# An antibody Fv against a bacterial cold shock domain protein

## The sequences and the site

The target is a cold shock domain-containing protein from the bacterial candidate phyla: MKGIIKKLSENGFGFITPDNGGKDVFFHANDVADEGFKSLQEGDAVMFQMGESPKGPKATDVKVAGAETSAEAEAAPSEESSEE

The starting antibody Fv is: VH: QVQLTESGPGLVAPSQSLSITCTVSGFSLSNSSIHWVRQPPGKGLEWLVVIQSRRPPDYNSALKSRLSISKDNSKSQVFLKMNSLQTDDTAMYYCARRYGRDYWGQGTTLTVSS VL: DIELTQSPATLSVTPGDSVSLSCRASQSVLTFLHWYQQKSHESPRLLIKYISYRASGIPSRFSGSGSGTDFTLSINSVETEDFGMYFCQQIHSDPRTFGGGTKLEIK

Modelled complex:
Amino acid sequence: MKGIIKKLSENGFGFITPDNGGKDVFFHANDVADEGFKSLQEGDAVMFQMGESPKGPKATDVKVAGAETSAEAEAAPSEESSEE
Amino acid sequence: QVQLTESGPGLVAPSQSLSITCTVSGFSLSNSSIHWVRQPPGKGLEWLVVIQSRRPPDYNSALKSRLSISKDNSKSQVFLKMNSLQTDDTAMYYCARRYGRDYWGQGTTLTVSS
Amino acid sequence: DIELTQSPATLSVTPGDSVSLSCRASQSVLTFLHWYQQKSHESPRLLIKYISYRASGIPSRFSGSGSGTDFTLSINSVETEDFGMYFCQQIHSDPRTFGGGTKLEIK
Repeated sequence: MKGIIKKLSENGFGFITPDNGGKDVFFHANDVADEGFKSLQEGDAVMFQMGESPKGPKATDVKVAGAETSAEAEAAPSEESSEE
Repeated sequence: QVQLTESGPGLVAPSQSLSITCTVSGFSLSNSSIHWVRQPPGKGLEWLVVIQSRRPPDYNSALKSRLSISKDNSKSQVFLKMNSLQTDDTAMYYCARRYGRDYWGQGTTLTVSS
Repeated sequence: DIELTQSPATLSVTPGDSVSLSCRASQSVLTFLHWYQQKSHESPRLLIKYISYRASGIPSRFSGSGSGTDFTLSINSVETEDFGMYFCQQIHSDPRTFGGGTKLEIK
């Protein structure tokens, strides 16, 4: 599923507004892929899956959507999908 | 099978530059984050940097002026560069992947000595 | 920098004992505290994320608790494979920092 980061709490959680018009979905920092919570910003486009918790539905496997961000990659000899 | 392997120069003189390569297999580098951590002999751990697939790298700000990180997805390699080496940069250097379960390389030793 | 003070520096136990390892932060790290194990001549291994979430494949005898500045790693019924070094790490503030470690050794 796709959505937009609506809110981020310094206490390690946030909410996603799904693109399909559903209710905002809670997620915890542990549900963000690759330890990426500290890199998220409100308004980021994300991909996620629906999961469940004792307190109701939550987002899991939360990832930033879009093209790969390059870190000043050295020259690559082959075709690549990196942006910029 | 997931594997990470660090390779580097072993011995470098002070004021020179370091380049260490992390070669990975068993997973896609383009969809993964790779961390670098070092450990001086007999001491604790120091986090250096993470290179991410969808966000800019996040550097230890105390070292950021001397560090750079890059990768080549087609070769499954991550490159760590550190300038202006000093003797207190002597350490074991690890690369690691965190995705569910973590995976670490065996590390490569850097010695900075005249 | 946020300092993490681990205590005790060394903990000597017999297999089957239950133990608690302490990590204290110089200022609040909220929930952003991880635990690692490092056995002799091995790379570190992630045990616990965000205070209390066991990493994949970590046995249930490992648990984490705490908040803010005071954190505990508990090992219920220590096994022989558990001996080694244990480090906490905070990822709340840059730079991310590790504690000095606790050595868990056989009595």

The site is largely acidic. The heavy chain meets target Asp34, Glu35, Ser39, Asp44 and Val64, while the light chain covers the target's Glu10 to Gly12 loop, His28 to Asn30, and helical Phe37 and Lys38. Numbering is sequential along each chain. All structures are computed, and each outcome reflects a prediction about the interface rather than a measured affinity. Each round alters the parent sequence, the best design so far, and its swaps carry forward only where stated.

## The heavy-chain loops and their light-chain neighbours

Round 1 combines heavy-chain R54K and Y99E with light-chain Y50L, and predicted binding is about unchanged. In a shifted pose, heavy-chain Lys54 keeps target Val64 and reaches Gly66, Ala67 and Thr69, but heavy-chain Glu99 trades packing for a negative charge near target Asp34 and Asp61. These effects may cancel. Light-chain Leu50 covers the same residues as the tyrosine.

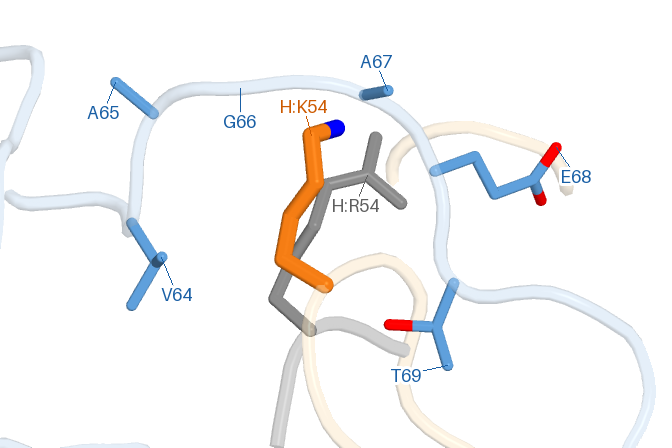
Heavy-chain R54K, with the old side chain in gray, the new in orange and target Val64 to Thr69 in blue. Throughout, dashed lines are the polar contacts of just the one model drawn; only those that persist from model to model count as bonds in the text.

Round 2 pairs heavy-chain S33G with light-chain F32E, and predicted affinity decreases sharply. In the parent sequence, heavy-chain Ser33 only grazes target Asp34, whereas light-chain Phe32 lies against target Gly12, Phe37 and Lys38. A carboxylate probably suits that partly nonpolar patch poorly, although the variant has no reliable pose to inspect.

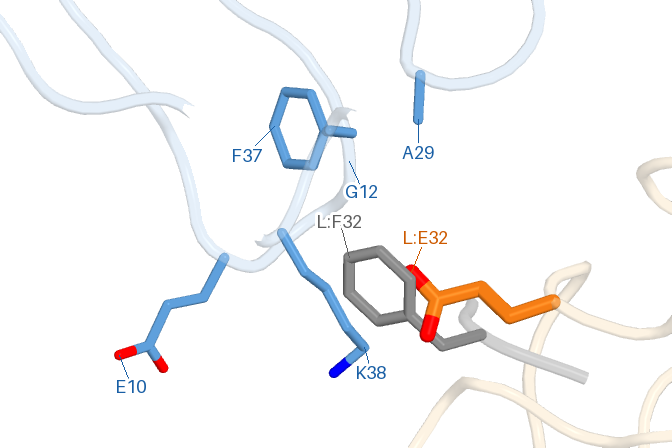
Light-chain F32E beside target Gly12, Phe37 and Lys38.

With heavy-chain P57N and R98K, round 3 scores far above the parent sequence, and both swaps are kept. Heavy-chain Lys98 preserves the salt bridge to target Glu35, and heavy-chain position 57 has no stable contact before or after. The pose adjusts so that heavy-chain Tyr99 hydrogen-bonds to target Asp61 and meets Lys63, while light-chain Ile91 rests on target Glu35. The gain may come from this resettling, which cannot be assigned to either swap.

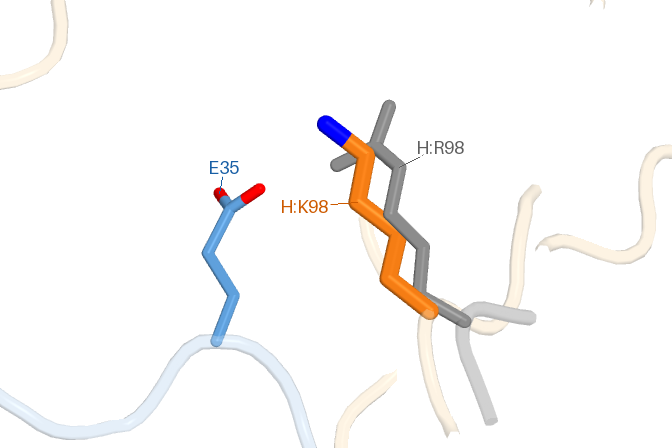
Heavy-chain R98K beside target Glu35.

Round 4 introduces heavy-chain S33R and light-chain H92W, and the modelled interaction gets much weaker. Heavy-chain Arg33 adds hydrogen bonds to target Asp34 and Glu35, and light-chain Trp92 adds packing against target Lys38. However, the pose moves and heavy-chain Arg55 leaves target Val64. The local gains do not explain the outcome; the added bulk may disturb the overall fit.

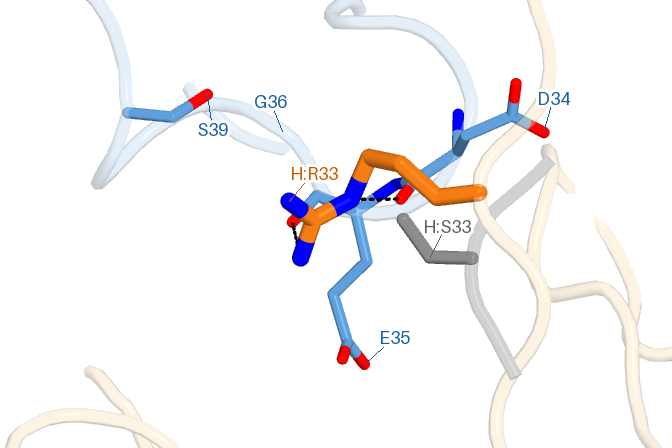
Heavy-chain S33R with target Asp34, Glu35 and Gly36.

After heavy-chain R55K and light-chain L30F in round 5, predicted binding is much weaker. Heavy-chain Arg55 links target Ser39, Asp44 and Val64, whereas lysine settles by target Lys38, Ser39 and Gln41 without the Asp44 salt bridge. Its single amine probably cannot replace arginine's broad guanidinium group. Light-chain Phe30 adds contact with target Asn11, but heavy-chain Gln52 and Lys98 lose their bonds to target Ser39 and Glu35.

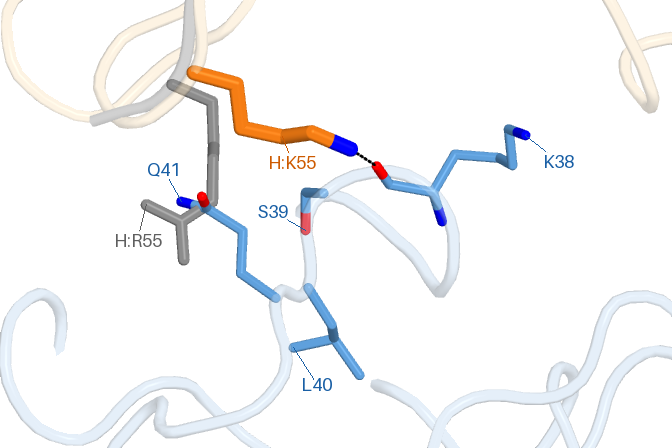
Heavy-chain R55K near target Lys38, Ser39 and Gln41, with the old binder laid onto the new pose.

Round 6, with heavy-chain H35P and light-chain H92D, scores below the parent sequence. Light-chain Asp92 gains a salt bridge to target Lys38, but heavy-chain Pro35 loses histidine's faint contact with target Asp34 and Glu35, and heavy-chain Gln52, Arg55 and Tyr99 all give up contacts. Proline lacks a backbone amide hydrogen and may distort the base of its loop.

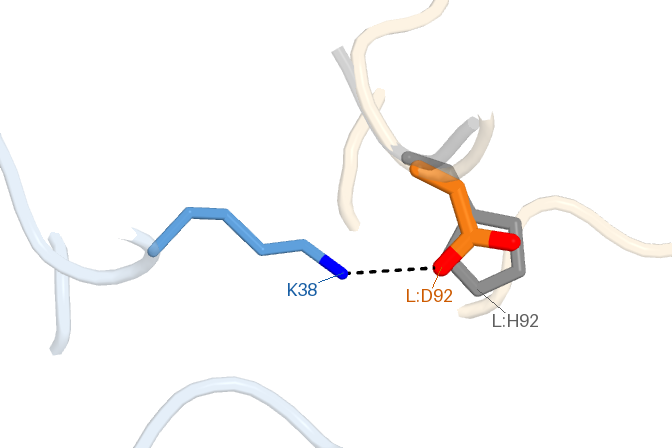
Light-chain H92D beside target Lys38.

## The target's Asn11 loop, His28 patch and acidic centre

Round 7 makes heavy-chain G100K with light-chain L30I and Y53F. Predicted affinity increases, and all three enter the parent sequence. Light-chain position 30 moves from target Glu10 to Asn11, and light-chain Phe53 still covers target His28 and Asn30, so the hydroxyl appears dispensable. Heavy-chain Lys100 makes no lasting contact, though its charge may complement the acidic site. Heavy-chain Tyr99 even loses some packing, leaving no clear structural explanation.

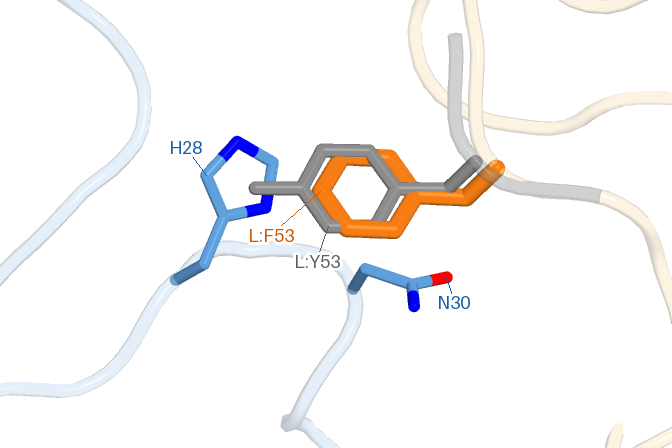
Light-chain Y53F against target His28 and Asn30.

The round 8 variant, heavy-chain K98T with light-chain F32M, is expected to be a much weaker binder. Short, neutral threonine gives up the salt bridge to target Glu35, and methionine keeps target Phe37 but loses Gly12. Heavy-chain Ser33 and Ser53 pick up target Glu35 as the pose shifts, while contacts with target Ser39, Val64 and Gly66 are lost. Either swap could be responsible.

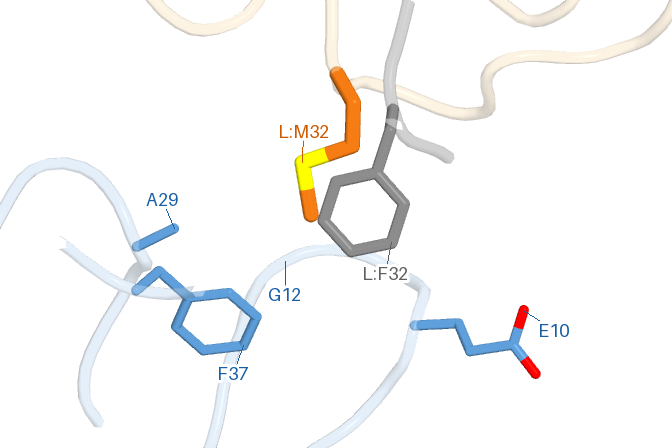
Light-chain F32M with target Gly12, Ala29 and Phe37.

Heavy-chain S32E and light-chain R96Q follow in round 9, and predicted affinity decreases greatly. Heavy-chain Glu32 puts an acid beside target Asp34, which serine only brushes, and light-chain Gln96 drops arginine's salt bridge to target Glu35. Both make the binder more negative opposite an acidic loop, a plausible reason for the decline.

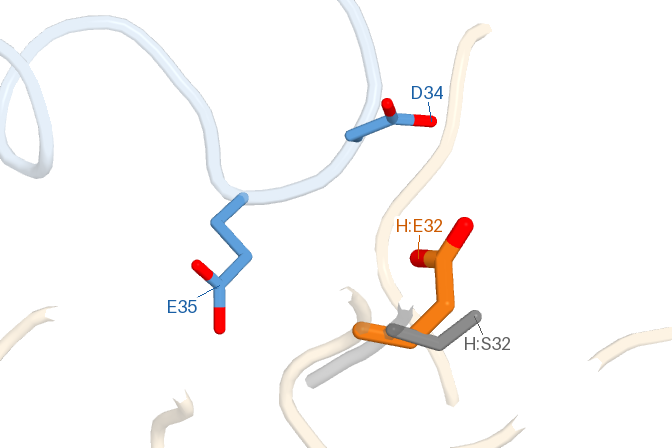
Heavy-chain S32E near target Asp34 and Glu35, with the old binder laid onto the new pose.

## CDR-H2, CDR-H3 and the light-chain face

Round 10 carries heavy-chain S53V, R55H and N57F, and the modelled interaction gets weaker. Heavy-chain positions 53 and 57 hold no stable contact in either form. Histidine, shorter and mostly neutral, retains none of arginine's contacts with target Ser39, Asp44 and Val64. As in round 5, the missing arginine is the likeliest cause.

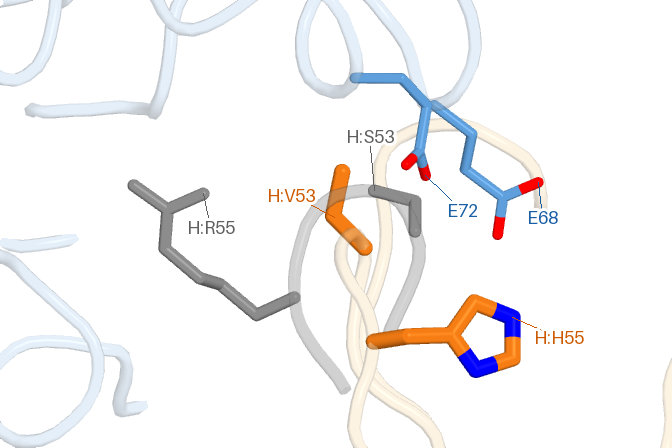
Heavy-chain R55H and S53V with target Glu68 and Glu72, with the old binder laid onto the new pose.

In round 11, light-chain I30V and F32R give a design that scores far below the parent sequence. The original isoleucine touches target Asn11, and the ring meets target Gly12 and Phe37. The new complex cannot be placed with confidence, but together with round 2 it suggests that neither charge can replace the ring.

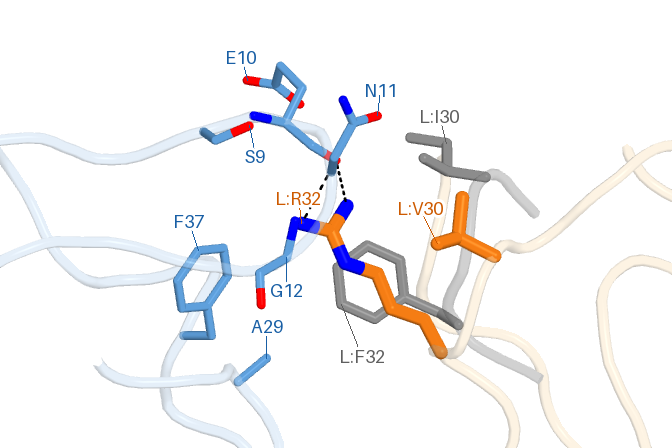
Light-chain F32R and I30V near target Asn11, Gly12 and Phe37.

Round 12 joins heavy-chain Y99D to light-chain T31I; predicted binding is stronger, and both swaps are retained. Light-chain Ile31 sits against target Asn11 and Gly12, which threonine scarcely reaches. Heavy-chain Asp99 exchanges tyrosine's contacts with target Ala33 and Asp61 for a hydrogen bond to the Asp34 backbone. These gains apparently outweigh both the nearby target acids and the loss of the salt bridge from heavy-chain Lys98 to target Glu35.

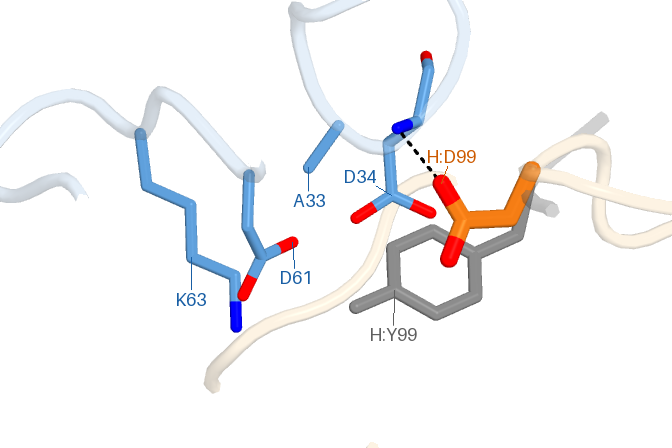
Heavy-chain Y99D among target Ala33, Asp34, Asp61 and Lys63.

With light-chain K49Y and I91W in round 13, the modelled interaction gets far weaker. In the parent sequence, the framework lysine hydrogen-bonds to target Asn30 and the isoleucine lies against target Glu35. Large rings may crowd these positions, although no dependable pose is available to show it.

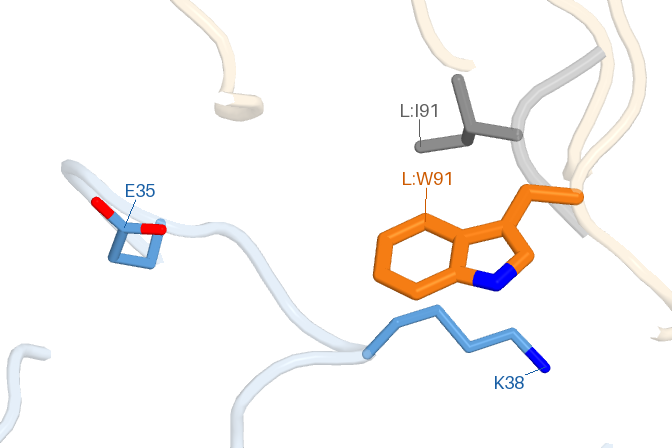
Light-chain I91W near target Glu35 and Lys38.

Round 14 tests heavy-chain Q52A and R54Y, and predicted affinity decreases. Alanine cannot make glutamine's hydrogen bond to target Ser39, and tyrosine only skims the surface where arginine holds target Val64 and Gly66. The salt bridge from heavy-chain Arg55 to target Asp44 also disappears, suggesting that these CDR-H2 residues work together.

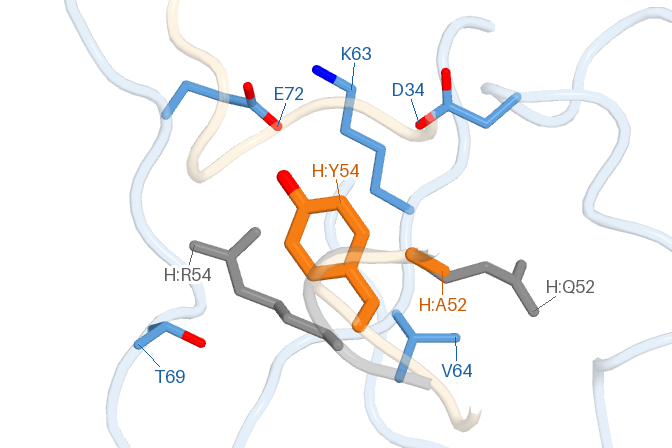
Heavy-chain R54Y and Q52A near target Asp34, Lys63, Val64 and Thr69, with the old binder laid onto the new pose.

Round 15 combines heavy-chain Q52R and D102S with light-chain S93G and scores about level with the parent sequence. Heavy-chain Arg52 bonds to the backbone of target Glu35 in place of Ser39, while the other swapped positions make little or no contact. Light-chain Ile91 gains target Lys38 as light-chain Phe32 loses it, and light-chain His34 releases target Glu35. The rearrangement looks like an even trade.

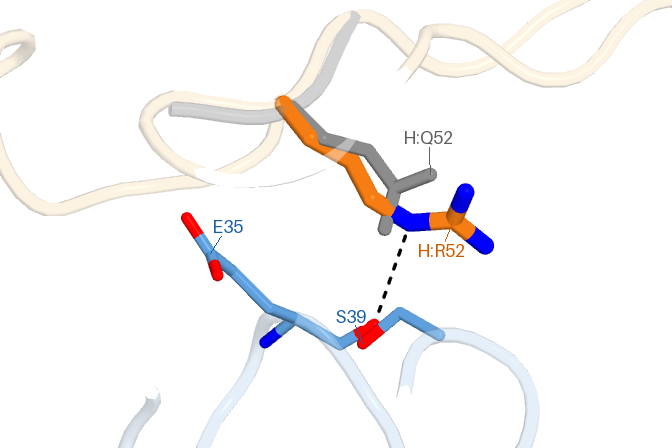
Heavy-chain Q52R by target Glu35 and Ser39, with the old binder laid onto the new pose.

In round 16, heavy-chain D99Y with light-chain S52E and F53Y is expected to give a weaker binder. Heavy-chain Tyr99 regains target Ala33 and Asp61 but forfeits the Asp34 backbone bond, and heavy-chain Gln52 loses its bond to target Ser39. Light-chain Glu52 makes no stable contact, and light-chain Tyr53 covers the same residues as phenylalanine. The heavy-chain reversion may be responsible, though the added acid could also matter.

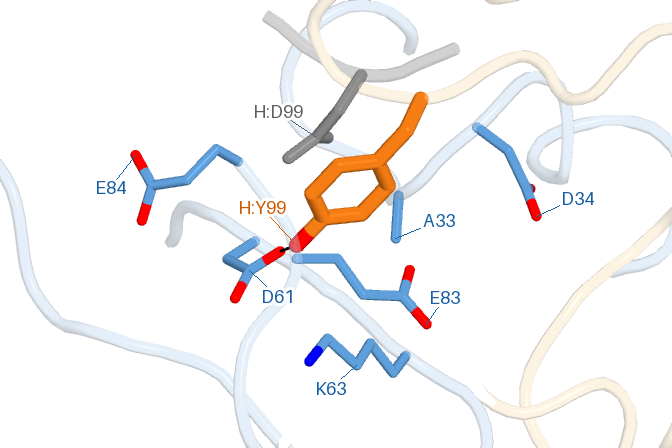
Heavy-chain D99Y with target Ala33, Asp34, Asp61 and Glu83.

Round 17 repeats heavy-chain D99Y alongside light-chain F32Q, and predicted binding is much weaker. The tyrosine again meets target Ala33 and Asp61, but glutamine abandons the ring's contacts with target Phe37 and Lys38, and light-chain His34 and Ile91 lose target Glu35. The steeper decline than in round 16 points toward the missing ring.

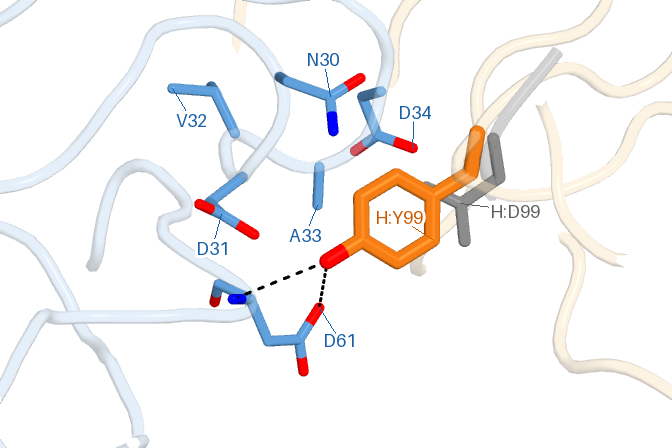
Heavy-chain D99Y beside target Asn30 to Asp34 and Asp61.

Round 18 makes heavy-chain S30F and R54K with light-chain I30V, and predicted affinity is essentially unchanged. Both new heavy-chain residues rest against target Glu68, and the valine meets target Asn11. These peripheral gains may be offset by the lost hydrogen bond to target Gly66 and the lost packing of heavy-chain Lys98 against target Glu35.

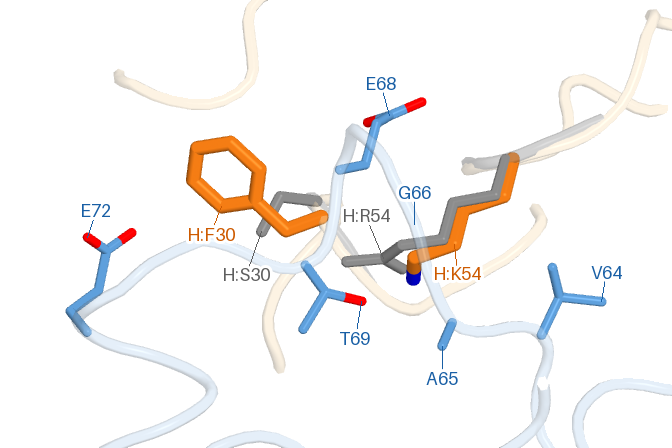
Heavy-chain R54K and S30F near target Val64, Gly66 and Glu68, with the old binder laid onto the new pose.

## The whole interface

The best design comes from round 12 and scores far above the start, with a confidently predicted interface. It carries heavy-chain P57N, R98K, Y99D and G100K, and light-chain L30I, T31I and Y53F.

Its sequence is: VH: QVQLTESGPGLVAPSQSLSITCTVSGFSLSNSSIHWVRQPPGKGLEWLVVIQSRRPNDYNSALKSRLSISKDNSKSQVFLKMNSLQTDDTAMYYCARKDKRDYWGQGTTLTVSS VL: DIELTQSPATLSVTPGDSVSLSCRASQSVIIFLHWYQQKSHESPRLLIKYISFRASGIPSRFSGSGSGTDFTLSINSVETEDFGMYFCQQIHSDPRTFGGGTKLEIK

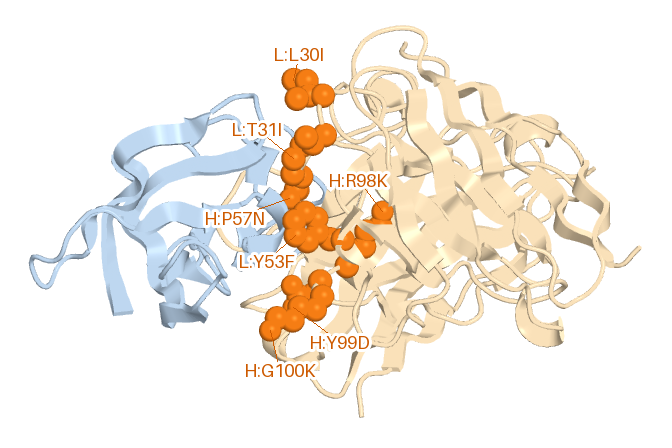
The final complex, with the target in pale blue, the binder in pale orange and side chains that differ from the start as orange spheres.

Because the swaps always come in groups, preferences at single positions remain inferences. The predictions most consistently favor an aromatic ring at light-chain Phe32, against target Phe37 and Lys38, and arginine at heavy-chain position 55, spanning target Ser39, Asp44 and Val64. Beside that arginine, they favor a hydrogen-bond donor at heavy-chain position 52 and a long basic side chain at 54.

Around target Asp34 and Glu35, the favored surface is mostly basic, supplied by heavy-chain Arg97 and Lys98 and light-chain Arg96. Heavy-chain Asp99 is an exception that bonds to the target backbone. Nonpolar light-chain Ile31 and Phe53 suit the target's Asn11 loop and His28 patch, while light-chain Lys49 donates a hydrogen bond to target Asn30.

The predictions disfavor charged, polar or flexible replacements for light-chain Phe32, bulk at heavy-chain position 33 or light-chain positions 49, 91 and 92, an acid at heavy-chain position 32, and proline at heavy-chain position 35. A new local contact seldom improves predicted binding when it costs CDR-H2 its hold on the target.